# Nanobody mutations against a Brassica carinata Ovate family protein

A tryptophan in a loop is the most distinctive residue of this site on the Ovate family protein from Brassica carinata. A lysine sits next to it, and nearby helices offer aliphatic side chains mixed with glutamates.

Target sequence: MPQGRVVGCSRSKRKRKEVDPFVEVYVARNEILKEKNRLFEKMVQMMERDHTHRVEHVVKVLNELPGVVKWSPFHIAALEHLIADLANRQGFMAFSSVDDKISYLEHRIGIKLSGGLKCS

Starting nanobody (VHH): EVQLVESGGGLVQPGGSLRLSCTASGMSGRILFFGWYRQAPGNQRELAATIDDDGSTYYADSVKGRFTISRDKNTVYLQMNSLKPEDTAVYYCHLLSVSRSGDFKFYWGQGTQVTVSS

Predicted starting complex, target first:
């Protein structure tokens, strides 16, 4: 029962200007729950970003790119680039298309992927 | 502590042969590949040959048919035949390892000089 109807003594029936104490507790609890949900969602997003940019995951994505010959000069240089720094993995994974990922790597490592003849 | 020790470099006449070796010591984990790189004076370091843990090999076009890479456990070899003056360079051993905890790491050797001159 809202305290606006139940304030202590000899009760008046007119609506109080002060917020009922039960309503105040309920609103405060809802605000706390909203904040907890926001923080939880942020934590989940941070954990997903950690997974996305782990060396093991990014190396798997690299190895799945078409035309990348295992242990070729391109492959080794790309591995060195991606293993060296989280920022490099973030840059690489920021591209959604295969072609953009390859172009990004070609720019960063200075080696063109063999069979890519579009830059003549 | 991981150490790569190269040997087998030296001076040889054109058409001659050399065999380089590189032993990795202090390794904890699995070696995913070995590579031999070379750097001539004034040039960028370039890949000459690689061999992976399944025995698959890769060779630069400039050395195909003349160089042969092989490995035995933690040692990699480069047999260099029909050497040319253009093969004069410092040759570096290079490897990629993975630890049991999934950490990838590259290592470089200190290099060994190969000079092909008459």
């Amino acid at each position: 029962m809202p305290q606006g109807r139940v304030v202590g003594c000899s009760r008046s029936k007119r609506k109080r200007k002060e917020v009922d104490p039960f309503v105040e507790v309920y609103v405060a609890r809802n605000e706390i729950l909203k904040e907890k949900n926001r923080l939880f969602e942020k934590m989940v997003q941070m954990m997903e970003r950690d997974h996305t940019h782990r060396v093991e995951h990014v190396v798997k994505v690299l190895n799945e790119l078409p035309g990348v010959v295992k242990w070729s000069p391109f492959h080794i240089a790309a591995l060195e680039h991606l293993i060296a720094d989280l920022a490099n993995r973030q840059g690489f994974m920021a591209f959604s298309s295969v072609d953009d990922k390859i172009s990004y790597l070609e720019h960063r490592i200075g080696i063109k992927l063999s069979g890519g003849l579009k830059c003549s | 502590e991981v150490q790569l020790v190269e040997s087998g470099g030296g001076l040889v006449q054109p058409g001659g042969s050399l065999r380089l070796s590189c032993t990795a010591s202090g390794m904890s984990g699995r070696i995913l590949f070995f590579g031999w790189y070379r750097q001539a004076p004034g040039n960028q370091r370039e890949l000459a040959a690689t061999i992976d843990d399944d025995g698959s090999t890769y060779y630069a076009d400039s050395v195909k048919g003349r160089f042969t890479i092989s490995r035995d456990k933690n040692t990699v070899y480069l047999q260099m035949n029909s050497l040319k003056p253009e093969d004069t360079a410092v040759y570096y051993c290079h490897l990629l390892s993975v630890s049991r905890s999934g950490d990838f790491k590259f290592y470089w050797g200190q290099g060994t000089q190969v000079t092909v001159s008459s």

Every structure here, and every gain, loss or tie in binding, is computed rather than measured. Numbering runs sequentially along each chain and follows no antibody scheme.

At the start, binder residues L32, F33, D52 and L96 gather around target W71, while binder L47 and Y58 lie against target P73. In CDR3, F104 and F106 cover the target's helices, and H94 hydrogen-bonds to target E80. This nanobody is the first working design.

## Design 1: D52S/Y58W

D52S/Y58W, both in CDR2, leaves predicted binding about the same. Serine still touches target W71 but gives up aspartate's hydrogen bond to it and the salt bridge to target K70. Tryptophan, like tyrosine, rests on target S72 and P73. Either those polar bonds are dispensable or the larger ring offsets their loss. Neither mutation is kept.

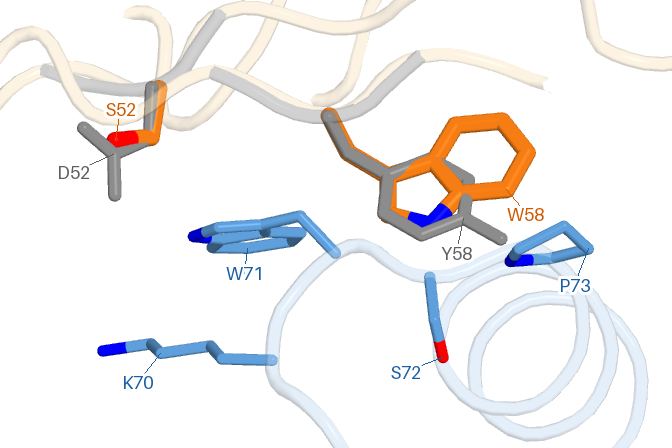
D52S/Y58W with target K70, W71, S72 and P73, showing old side chains in gray, new ones in orange and target residues in blue. Dashes in these pictures mark polar contacts in a single prediction; some don't hold up in repeat predictions, and the text doesn't count them.

## Design 2: D52N/Y58V

With D52N/Y58V, the nanobody is predicted to bind more weakly, and the pair is dropped. The new contacts cannot be placed reliably. Asparagine lacks the charge that pairs with target K70, but so does the serine of design 1, so suspicion leans toward losing the ring over target S72 and P73.

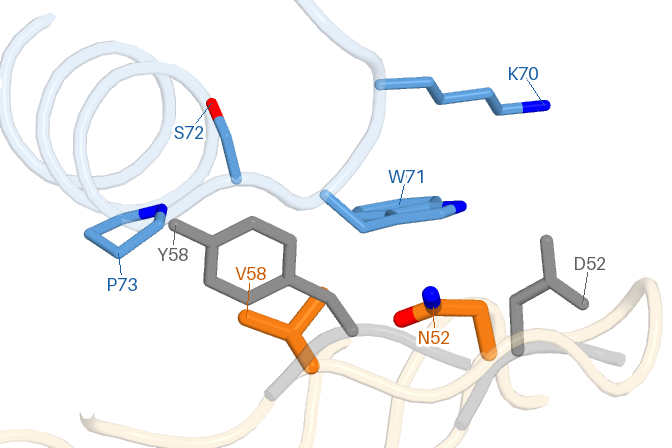
D52N/Y58V beside target K70, W71, S72 and P73.

## Design 3: F33M

F33M, in CDR1, is predicted to bind more tightly and becomes the working design. Methionine meets target W71 and I76 just as phenylalanine does, and binder Y58 now also reaches target V69. A flexible hydrophobic chain may fit between loop and helix better than a rigid ring.

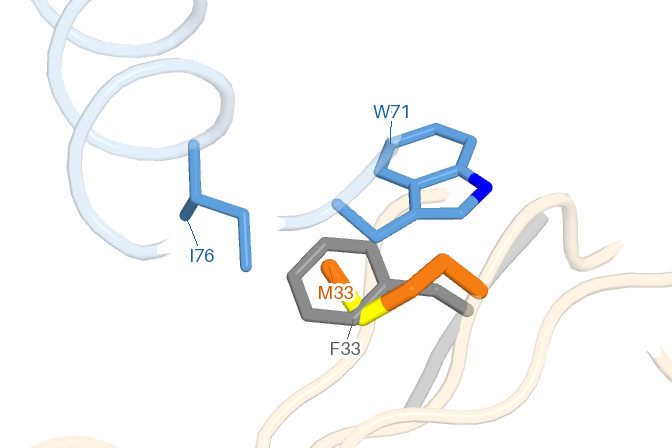
F33M with target W71 and I76.

## Design 4: M33R/Y58W

Far weaker binding is predicted for M33R/Y58W, so M33 and Y58 stay. No dependable complex emerges. Since Y58W is tolerated in design 1, the likelier cause is arginine, which would push a charge into methionine's nonpolar contact with target W71 and I76.

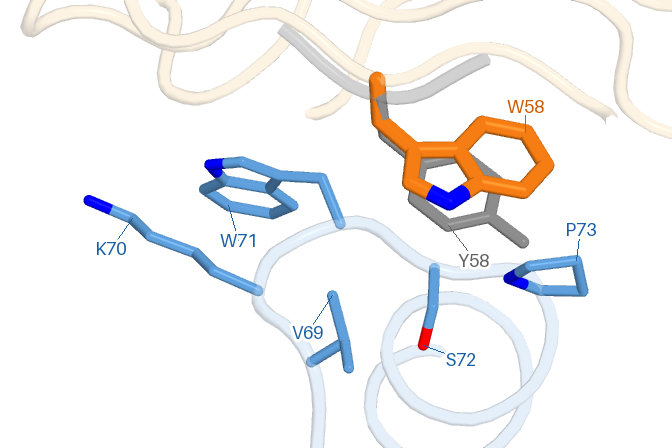
Y58W laid onto the earlier design's pose, with target V69 through P73.

## Design 5: L32I/Y58W

L32I/Y58W is predicted to bind about as tightly as the working design and is not adopted. In CDR1, isoleucine settles against target W71, which leucine only grazes. Tryptophan keeps target S72 and P73 but loses tyrosine's contacts with target V69 and W71. The gain and loss may cancel.

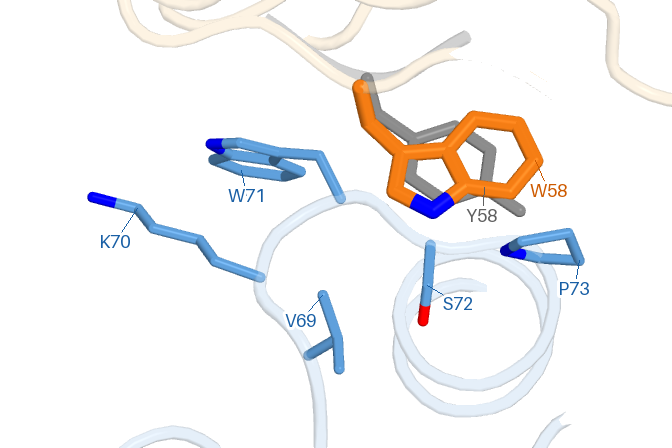
Y58W along target residues V69 through P73.

## Design 6: Y58L/F106R

The Y58L/F106R variant is predicted to bind far more weakly and is discarded. Its geometry is uncertain. In the working design, CDR3's F106 lies across target I76, L79, E80 and I83. Arginine could in principle pair with that glutamate, but probably suits the hydrophobic neighbours poorly. Leucine also removes the ring facing the target loop.

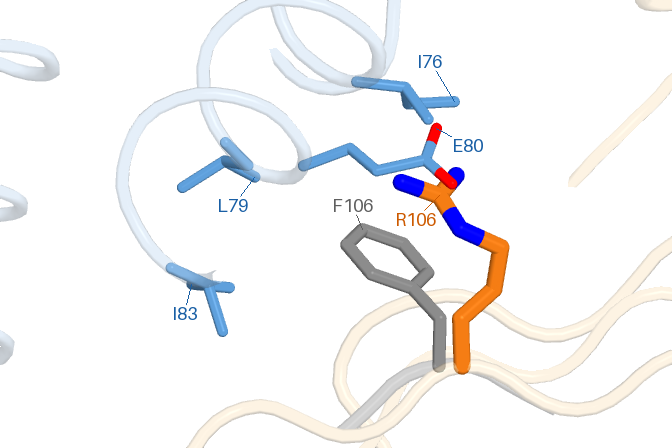
F106R overlaid on the earlier pose, with target I76, L79, E80 and I83.

## Design 7: D52I/F106N

Predicted binding weakens sharply with D52I/F106N, and the working design stands. With no trustworthy placement, the explanation is inferred: isoleucine cannot make aspartate's polar bonds to target K70 and W71, and asparagine offers the target helix little nonpolar surface.

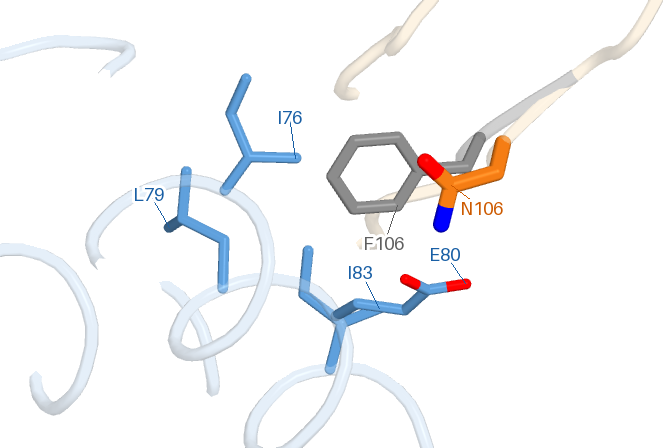
F106N set on the earlier pose, near target I76, L79, E80 and I83.

## Design 8: M33V/Y58I

M33V/Y58I is expected to bind far more weakly and is set aside. Its contacts are unresolved. Both new side chains branch close to the backbone. Valine may lack methionine's reach toward target W71 and I76, and isoleucine has no flat face to lay on the target loop.

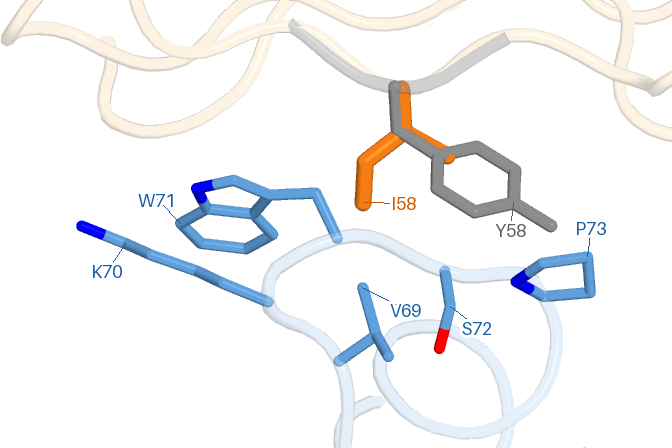
Y58I superposed on the earlier pose, with target V69 through P73.

## Design 9: F104T/F106I

For F104T/F106I, the prediction is much weaker binding, so both CDR3 phenylalanines remain. The variant finds no convincing position. It loses the ring on target V55, E56 and I83 together with the ring spanning target I76 to I83, and the smaller replacements probably leave these helices poorly covered.

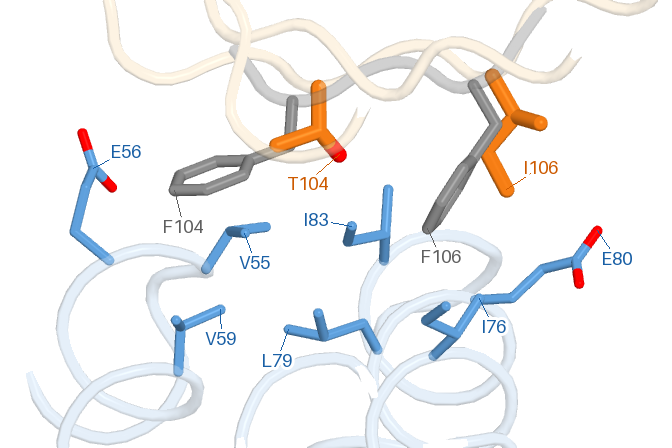
F104T/F106I on the earlier pose, with target V55, E56, V59, I76, L79, E80 and I83.

## Design 10: M33F/G102P

M33F/G102P is predicted to bind more weakly and is not kept. Phenylalanine retains target W71 and I76, and the CDR3 proline presses on target E56, which glycine hardly reaches. Binder T50, however, loses its hydrogen bond to the backbone of target W71. Undoing design 3 plausibly explains the decline, though proline may contribute.

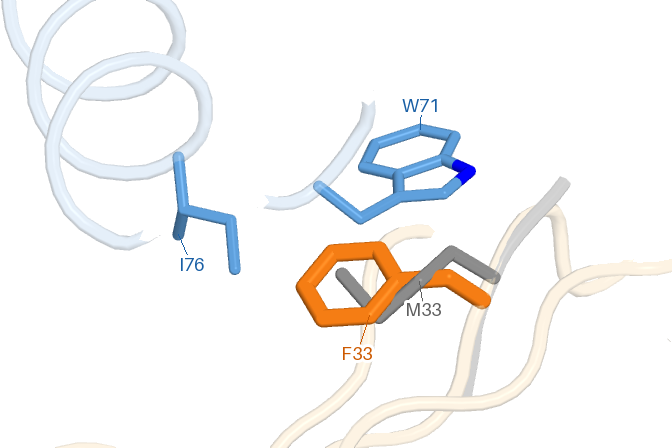
M33F next to target W71 and I76.

## Design 11: L32Y/Y58W

Weaker binding is the prediction for L32Y/Y58W, leaving the working design unchanged. Y32 improves on leucine's faint contact with target W71 and hydrogen-bonds to target N63, while binder F104 gains contact with target E56 and V59. But W58 keeps only target W71, binder L47 leaves target P73 and I76, and binder T50 loses its hydrogen bond. Design 5 differs only by isoleucine at position 32, suggesting that the bulkier tyrosine shifts the interface.

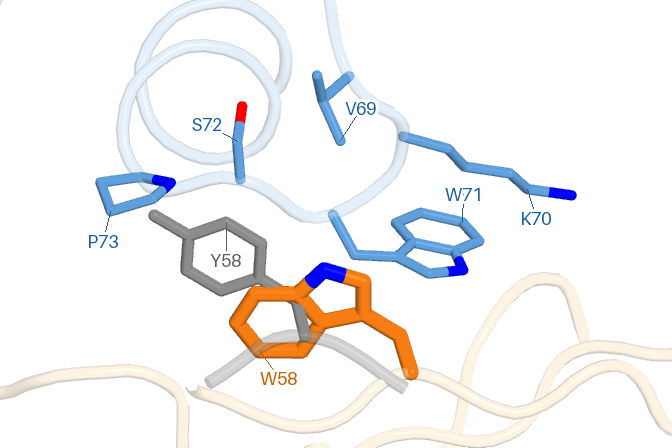
Y58W with the target stretch from V69 to P73.

## Design 12: L32N/F106H

Carrying L32N/F106H, the nanobody is predicted to bind more weakly, and neither mutation goes forward. The arrangement of the complex is unclear. Histidine preserves a ring but may be too polar for target I76, L79 and I83, and asparagine adds polarity near target W71.

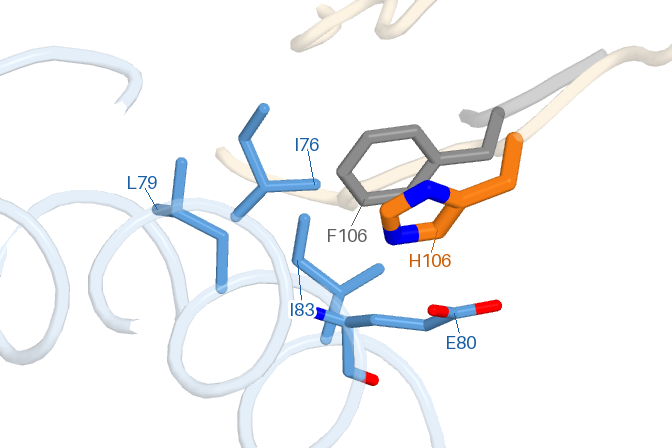
F106H placed on the earlier pose, with target I76, L79, E80 and I83.

## Design 13: L96M/F106N

L96M/F106N, both in CDR3, greatly weakens predicted binding and is dropped. Whether methionine keeps leucine's contact with target W71 cannot be judged from the uncertain model. The F106N shared with design 7 points toward lost helix packing, although neither design isolates it.

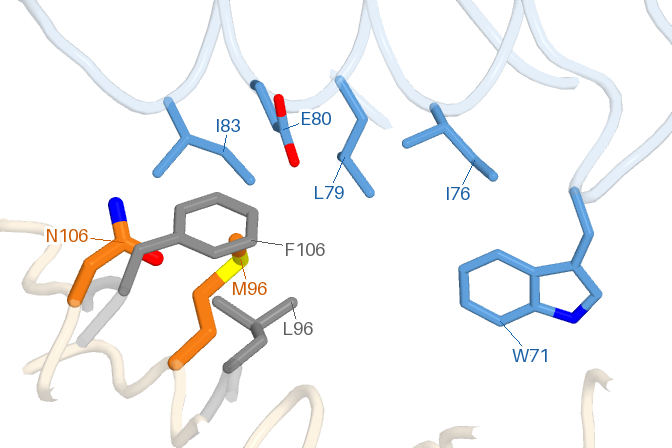
L96M/F106N with target W71, I76, L79, E80 and I83.

## Design 14: Y58F/G102D

Y58F/G102D is predicted to bind more tightly, and both mutations join M33 in the working design. Phenylalanine keeps tyrosine's contacts with target V69, W71, S72 and P73, so the hydroxyl seems unnecessary. Aspartate puts a negative charge near target E56, which would normally repel it. The contacts do not explain the gain.

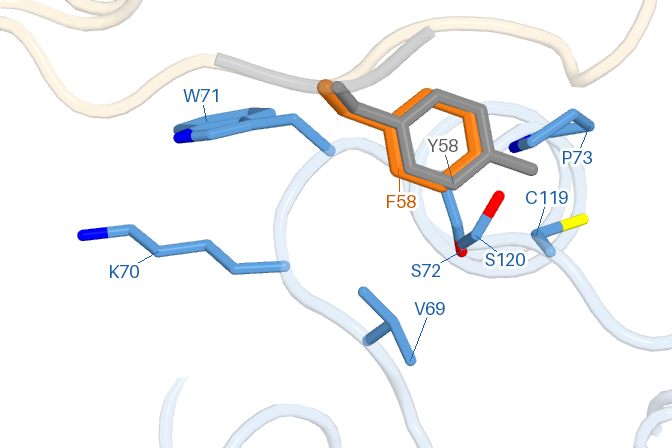
Y58F with target V69 through P73, C119 and S120.

## Design 15: D52W/F58Y

With D52W/F58Y, predicted binding is far weaker, so D52 and F58 stay. No reliable structure results. Tyrosine serves at position 58 in earlier working designs, making tryptophan the likelier problem: it forfeits the salt bridge to target K70 and may crowd target W71.

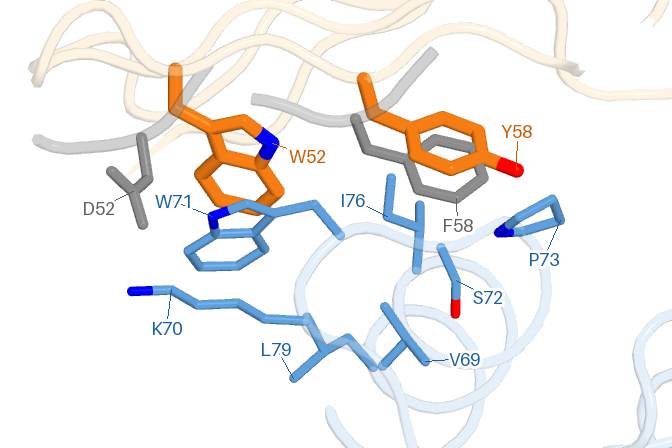
D52W/F58Y with target V69 through P73, I76 and L79.

## Design 16: F104W/K105R

F104W/K105R, in CDR3, is predicted to bind far more tightly and is carried forward. Tryptophan keeps phenylalanine's contacts with target V55, E56 and I83 and extends to target V59. Binder D102 now leans on target R54 and V55 and hydrogen-bonds to the latter's backbone, while binder T50 loses its bond to the target W71 backbone. Neither lysine nor arginine at position 105 touches the target consistently, so the larger ring is the more plausible contributor, though it is not tested alone.

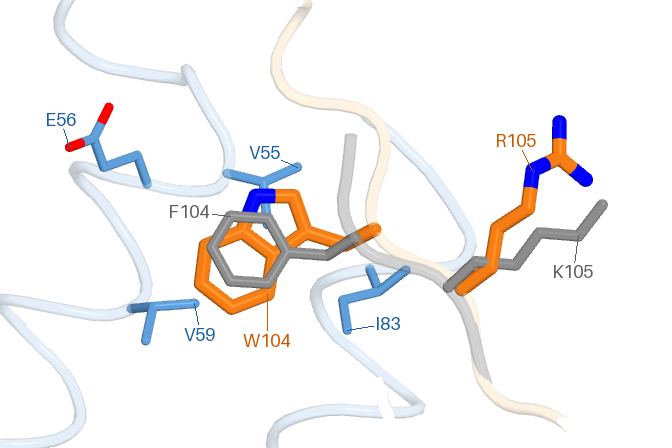
F104W/K105R with target V55, E56, V59 and I83.

## F33M/Y58F/G102D/F104W/K105R

Design 16 is the best overall. Its interface is modelled with confidence, and it is predicted to bind far more tightly than the starting nanobody.

Final sequence: EVQLVESGGGLVQPGGSLRLSCTASGMSGRILMFGWYRQAPGNQRELAATIDDDGSTFYADSVKGRFTISRDKNTVYLQMNSLKPEDTAVYYCHLLSVSRSDDWRFYWGQGTQVTVSS

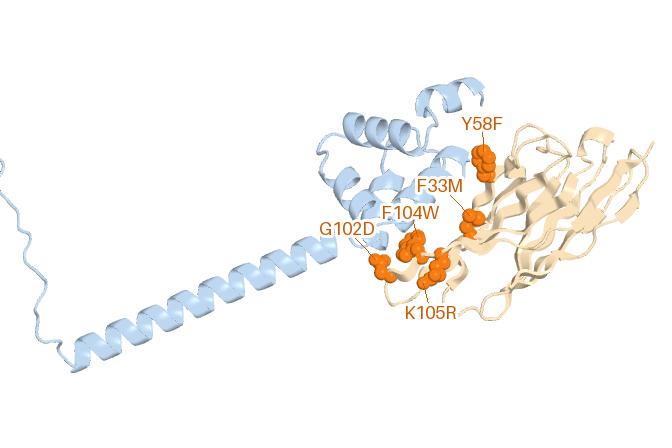
The whole final complex, with the target pale blue, the binder pale orange and side chains that differ from the start as orange spheres.

## What this target wants

Around target W71, the predictions favor hydrophobic packing from binder L32, M33 and L96, with framework L47 on target P73 and I76. Methionine over phenylalanine at position 33 is the only gain traced to a single mutation. Binder position 58 appears to want an aromatic ring, with phenylalanine in the best design. Binder D52 pairs with target K70, although serine is tolerated alongside Y58W.

On the helices, the predictions favor large aromatics: binder F106 across target I76, L79 and I83, and binder W104 across target V55, V59 and I83. Binder D102 is accommodated near target E56, perhaps helped in the final model by a salt bridge to target R54 and hydrogen bonds to the target backbone at V55 and E56.

The evidence on what to avoid comes from paired mutations. It argues against replacing binder F106 with polar or smaller residues, and against aliphatic residues at binder position 58, arginine or valine at 33, tyrosine at 32 and bulky hydrophobic residues at 52.